Researcher: The target is thiol peroxidase: MTNVTFKGSPVTLRGAEVNEGDLAPDFSVLANDLSEVKMSDFEGKVRLISVVPSIDTGTCDKQTRRFNEEAAELDNVQILTISNDLPFAQKRWCAAAGIDNIQVVSDHRDLSFGESYGVVIDELRLLARSVFVIDSEGVVAYKQIVPEVSEHPDYEAALKHAKSLI

The starting minibinder is: GTIKLIVDGVEYEVDEGYGMYAQLLQIARAHLDEKKMKKFDELVDKLNEEFEEMSDEDMDEIRDQMIRILLS

The two are predicted to dock like this:
Amino acid sequence: MTNVTFKGSPVTLRGAEVNEGDLAPDFSVLANDLSEVKMSDFEGKVRLISVVPSIDTGTCDKQTRRFNEEAAELDNVQILTISNDLPFAQKRWCAAAGIDNIQVVSDHRDLSFGESYGVVIDELRLLARSVFVIDSEGVVAYKQIVPEVSEHPDYEAALKHAKSLI
Amino acid sequence: GTIKLIVDGVEYEVDEGYGMYAQLLQIARAHLDEKKMKKFDELVDKLNEEFEEMSDEDMDEIRDQMIRILLS
């Protein structure tokens, strides 16, 4: 059982369990322009999925900015940031923050990603902070669900795995 | 800042900011019947489709309507 806290209080994760070595589940999320984005759109690429509870919190801001900065050195890696924020809110945030190297997508409509990857915080119906790296053949190569939602993920481990796979 | 809401006897603390709308939507999904949820979804659609044409005051009005539906 994965133990996760939010501001020190235990929360319950909902959804299917995904482990390293598994085939990564598909998902359907929304881009800023409301178009559908699926995992299958990136077939053949290494994928780094940055998951945040809400994009405009301090830790989420830093997580998204860190991967946006690193994206320039990862030409063959598709980087996604996924949250339950509405597409309009994500678009406003990206514009204000100058995010232009990664794709920010919304899981708000169906929780397709959150349910498939087991990162829905049941009590909040937001996504637990996590990072997944998926190799070019669609296998999960790295998974971290951050034990305390307010804390940073291990950026170095995630980026090292992504770089090693390209 | 935070906004405190009590919906069907359940207390929520909602953080102000861009993430507020996601939190309101998830509260709506937990509590609203089909009719109210349709009204709430219309406001969500309006935000997603029309926000570039909205002033901050327009956005605040949508937020207030969302909250009214939750408390109705």

Modeller: All structures and binding outcomes here are computed predictions, not measurements.

Researcher: What does Y18F/F51D do? Binder loop residue Y18 contacts target D56, A89 and R92, while F51 in helix 2 lies against target F88, K91 and R92.

Modeller: Predicted affinity decreases, and no reliable pose emerges. Putting a charge against target F88 may be costly, but the two substitutions cannot be separated.

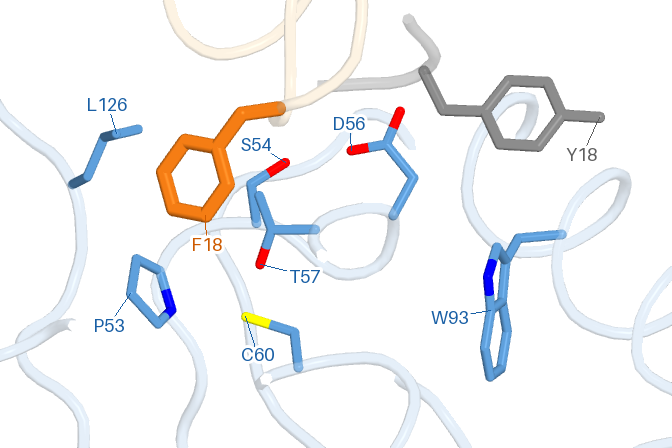
Y18F overlaid on the parent's pose near target D56, T57 and W93, with the old side chain gray, the new orange and target residues blue. Only one of the repeated predictions is pictured each time, with dashes for its possible hydrogen bonds; the discussion ignores those that don't recur across predictions.

Researcher: And D15P/Y21F? Binder D15, in strand 2, has no steady target contact; Y21, in helix 1, touches target L86 and F88.

Modeller: This mutant is a poorer predicted binder, with uncertain placement. Proline could disrupt the strand, or the tyrosine hydroxyl could matter.

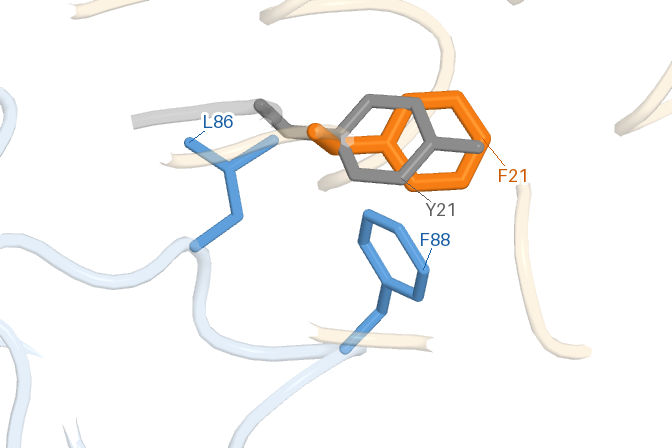
Y21F beside target L86 and F88.

Researcher: The binder's own D56, in helix 3, forms a salt bridge with target R92. What about D56S?

Modeller: It is less likely to bind, by the model, and finds no convincing pose. Neutral serine cannot make that salt bridge, which probably explains the loss.

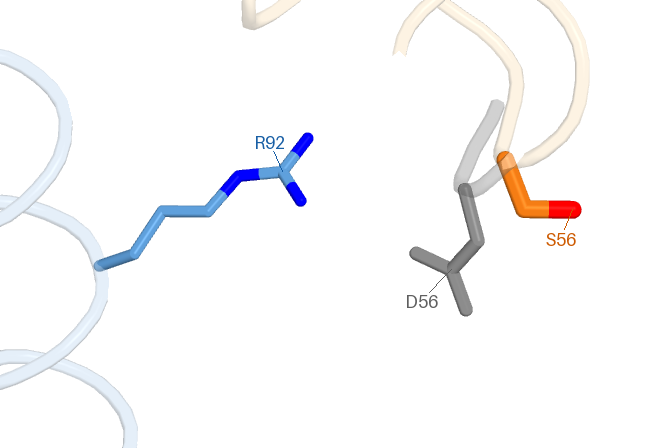
Binder D56S beside target R92.

Researcher: Binder N48, in helix 2, touches target L34 and P87 and hydrogen-bonds to the target's F88 backbone. How does N48T fare?

Modeller: The result is a poorer predicted binder that cannot be placed reliably. Threonine is shorter and branched, so it may fail to reach that backbone.

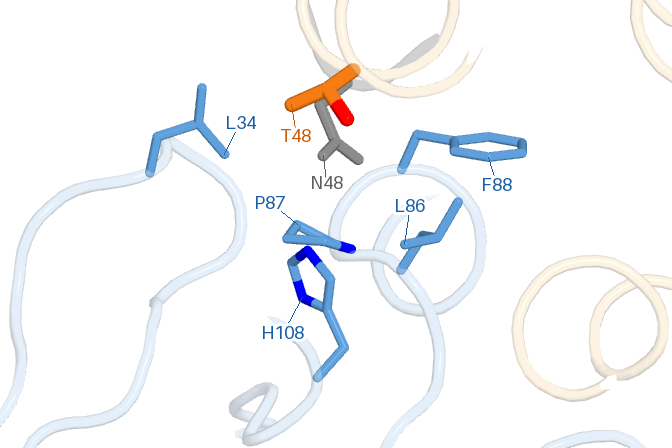
N48T near target L34, P87 and F88.

Researcher: Suppose binder D56, the partner of target R92, becomes tryptophan, D56W?

Modeller: Predicted affinity decreases, again without a dependable pose. Small and large neutral replacements both lose, suggesting that the negative charge matters.

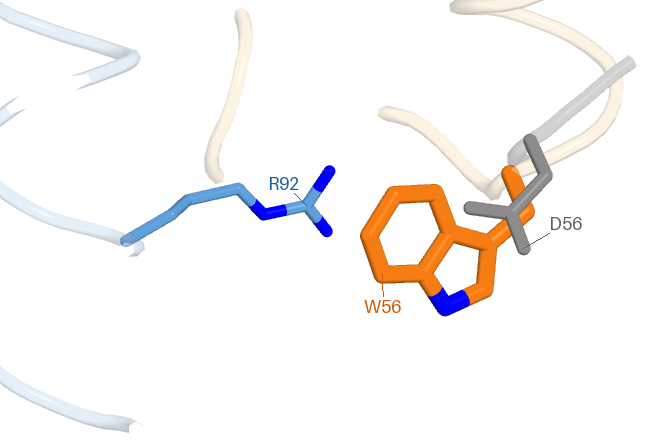
Binder D56W beside target R92.

Researcher: Also in helix 3, binder M59 rests against target F88. What happens with M59I?

Modeller: Predicted affinity increases greatly, and this mutant becomes the parent. I59 meets target R92 instead. Helix 1 contacts shift too: binder Q26 gains target L124, binder R29 trades target R109 for R125, and binder Q23 loses target L126. A more compact hydrophobic side chain may let the whole binder settle better.

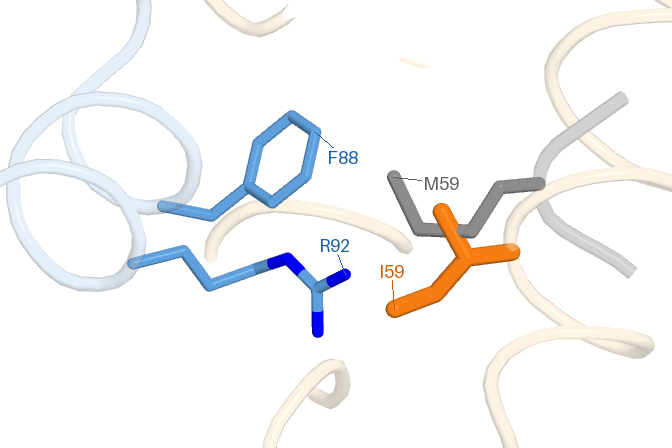
M59I near target F88 and R92.

Researcher: Binder L47, in helix 2, contacts target F88. What about L47Y?

Modeller: It is far less likely to bind, by the model, and its position is unresolved. The space beside target F88 may be too tight for a ring with a polar tip.

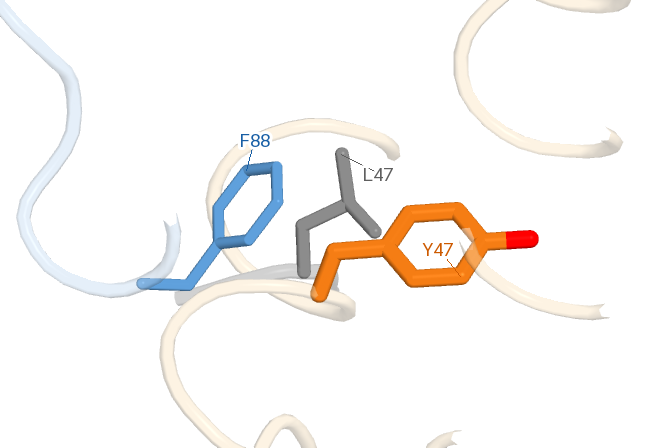
L47Y beside target F88.

Researcher: Y21W/Q26G alters helix 1, where Y21 touches target L86 and F88, and binder Q26 touches target L124 and R125. What follows?

Modeller: This is a better predicted binder, and both substitutions are carried forward. W21 keeps the same partners, while G26 only grazes target R125. Binder Y18 leaves target D56 and R92 for F6, P53 and T57. The larger ring may cover the hydrophobic patch better, though this pair alone cannot assign credit.

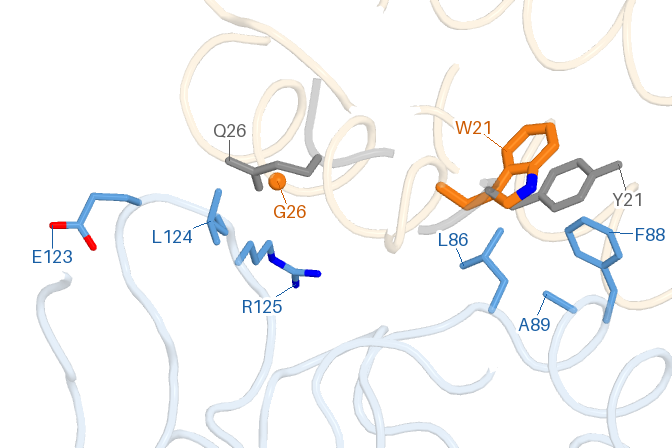
Y21W/Q26G near target L86, F88, L124 and R125.

Researcher: What about N48W, replacing the asparagine that meets target L34, P87 and the F88 backbone?

Modeller: Predicted affinity decreases. Tryptophan reaches further, adding target N32, D33 and K91, but loses the backbone hydrogen bond. The extra surface apparently does not make up for asparagine's polar fit.

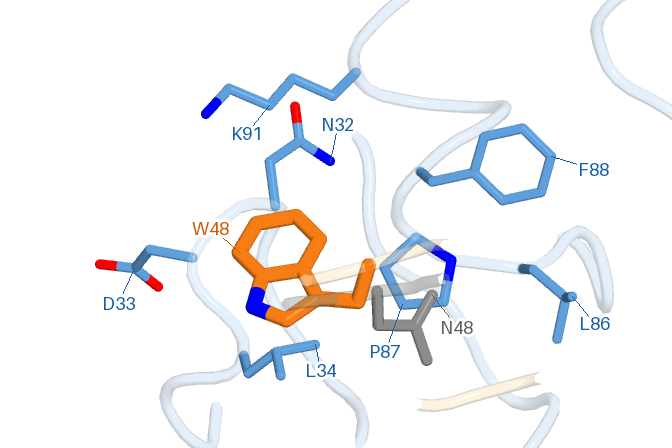
N48W among target N32, D33, L34, P87, F88 and K91.

Researcher: In helix 1, binder A22 touches target N84, and binder R29 hydrogen-bonds to the target's R109 backbone near R125. How does A22E/R29K do?

Modeller: It is a much poorer predicted binder. K29 keeps the hydrogen bond and still sits near positive target R125. E22 contacts target N84, D85 and L126 and bonds to the D85 backbone, but brings two negative charges together. That repulsion is a plausible cause, although neither substitution is isolated.

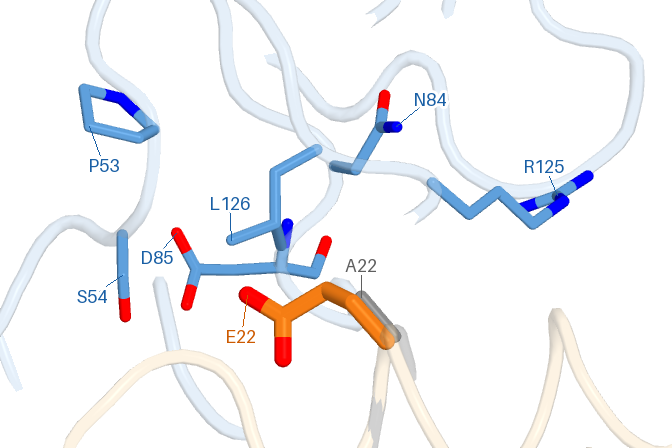
A22E near target N84, D85 and L126.

Researcher: And N48D, at the position facing target L34, P87 and the F88 backbone?

Modeller: By the model, binding is less likely. Aspartate keeps all those contacts, so they do not explain the drop, though binder Q23 loses target L124. A charge may be unwelcome among these nonpolar neighbours.

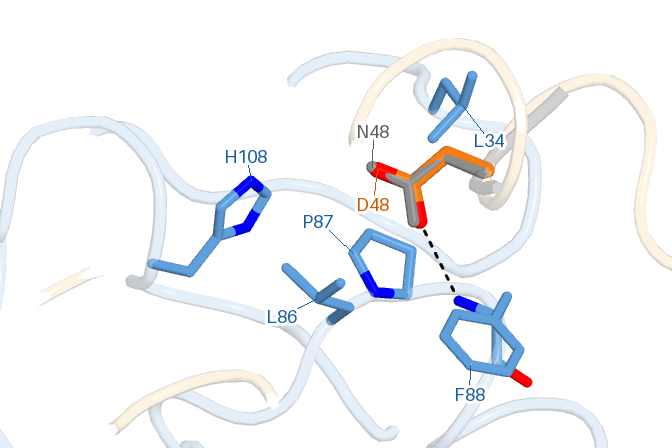
N48D near target L34, P87 and F88.

Researcher: A22D/F51Y replaces the alanine beside target N84 and the phenylalanine against target F88, K91 and R92. What is the outcome?

Modeller: Predicted affinity decreases sharply, with no trustworthy pose. Both mutants with an acid at binder position 22 fare badly, consistent with repulsion from target D85, but the added hydroxyl at 51 could also contribute.

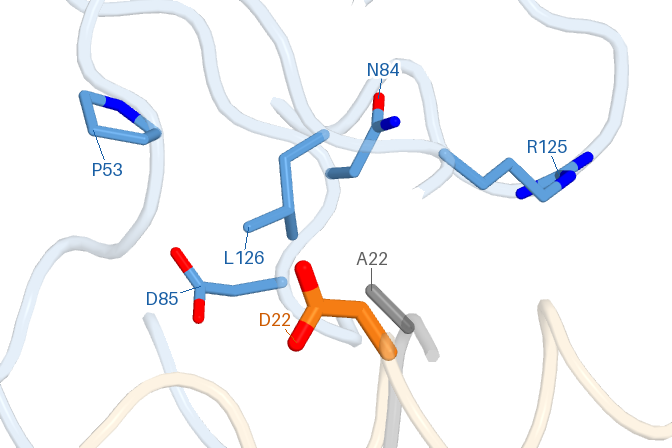
A22D near target N84, D85 and L126.

Researcher: Binder G26 hardly reaches target R125. What if G26Q restores the glutamine?

Modeller: That gives a poorer predicted binder. Q26 lies against target R125 and binder R29 bonds to the target's H108 backbone, but binder Q23 loses target L124. Glycine is thus preferred in this parent, perhaps because it lets helix 1 approach the target loop.

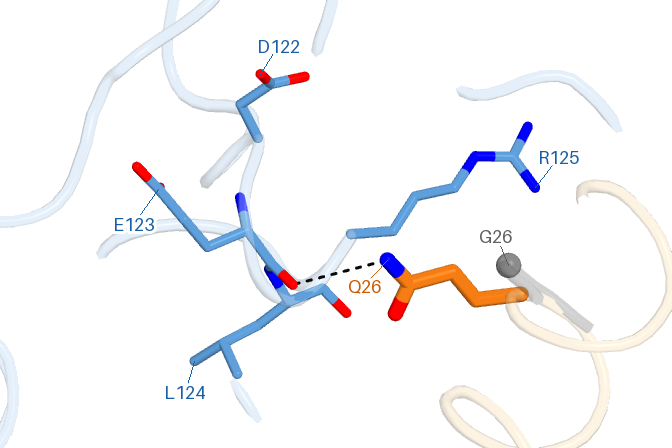
G26Q beside target L124 and R125.

Researcher: Binder Q23, in helix 1, contacts target L124 and L126. What does Q23R do?

Modeller: The mutant is a far better predicted binder and becomes the parent. R23 keeps both leucine contacts and adds a hydrogen bond to the target's L124 backbone. Binder Y18 also moves from target F6, P53 and T57 to D56 and A89. Arginine probably suits this loop because its long stem can lie along the leucines while its tip reaches the backbone.

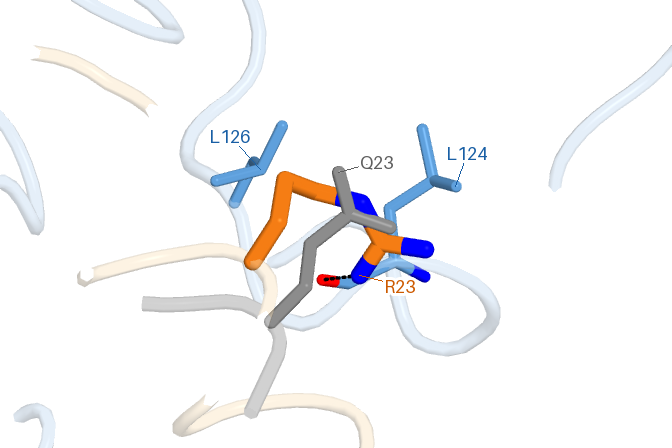
Q23R beside target L124 and L126.

Researcher: And G26M/N48D? Binder G26 now skims target L124 and R125, while binder N48 touches target L34 and P87.

Modeller: Binding is much less likely, by the model. M26 presses against target L124 and R125, and D48 bonds to the target's F88 backbone. However, binder Y18 loses its hydrogen bond to target D56 and its contacts with A89 and R92. Bulk at 26 and charge at 48 have each been unfavorable alone, so both may contribute.

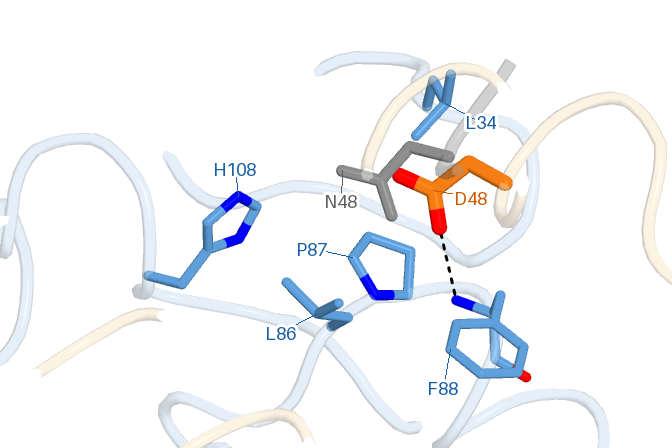
The N48D substitution of this pair, near target L34, P87 and F88.

Researcher: Binder I59 now only brushes target R92. What about I59N?

Modeller: Predicted affinity decreases greatly. N59 touches target R92 just as lightly, so direct contact does not explain it. Binder Y18 loses target D56 and A89, hinting that isoleucine supports the binder's own packing and thereby its seating.

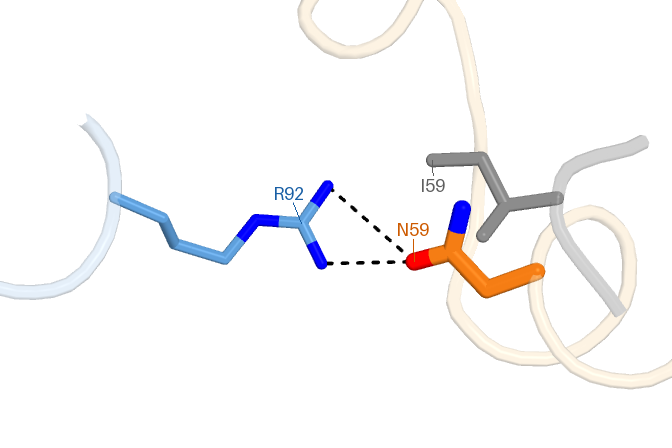
I59N beside target R92.

Researcher: Which design is best overall?

Modeller: Y21W/Q23R/Q26G/M59I, a far better predicted binder than the start, with a confidently modelled interface: GTIKLIVDGVEYEVDEGYGMWARLLGIARAHLDEKKMKKFDELVDKLNEEFEEMSDEDIDEIRDQMIRILLS

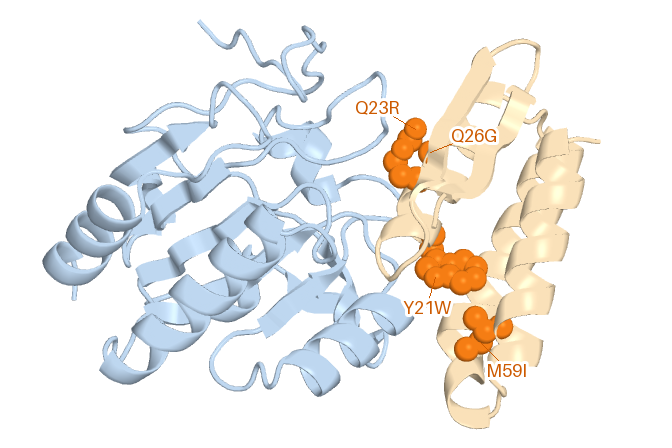
The final complex, with the target pale blue, the binder pale orange and side chains that differ from the start as orange spheres.

Researcher: What does this target want from a binder?

Modeller: The predictions favor hydrophobic cover for target L86 and F88, supplied by binder W21, V44, L47 and F51, with a neutral asparagine at 48 alongside. Binder acids E52 and D56 pair with target K91 and R92, though only the second pairing is probed by substitution. The backbone of binder Y18 and G19 hydrogen-bonds to target D56.

They also favor arginine at binder position 23 against target L124 and L126, glycine at 26 and isoleucine at 59. They disfavor tyrosine at 47, asparagine at 59, losing the acid at 56, and threonine, tryptophan or aspartate at 48. Acids at 22 or 51 also look best avoided, although that evidence comes only from paired substitutions.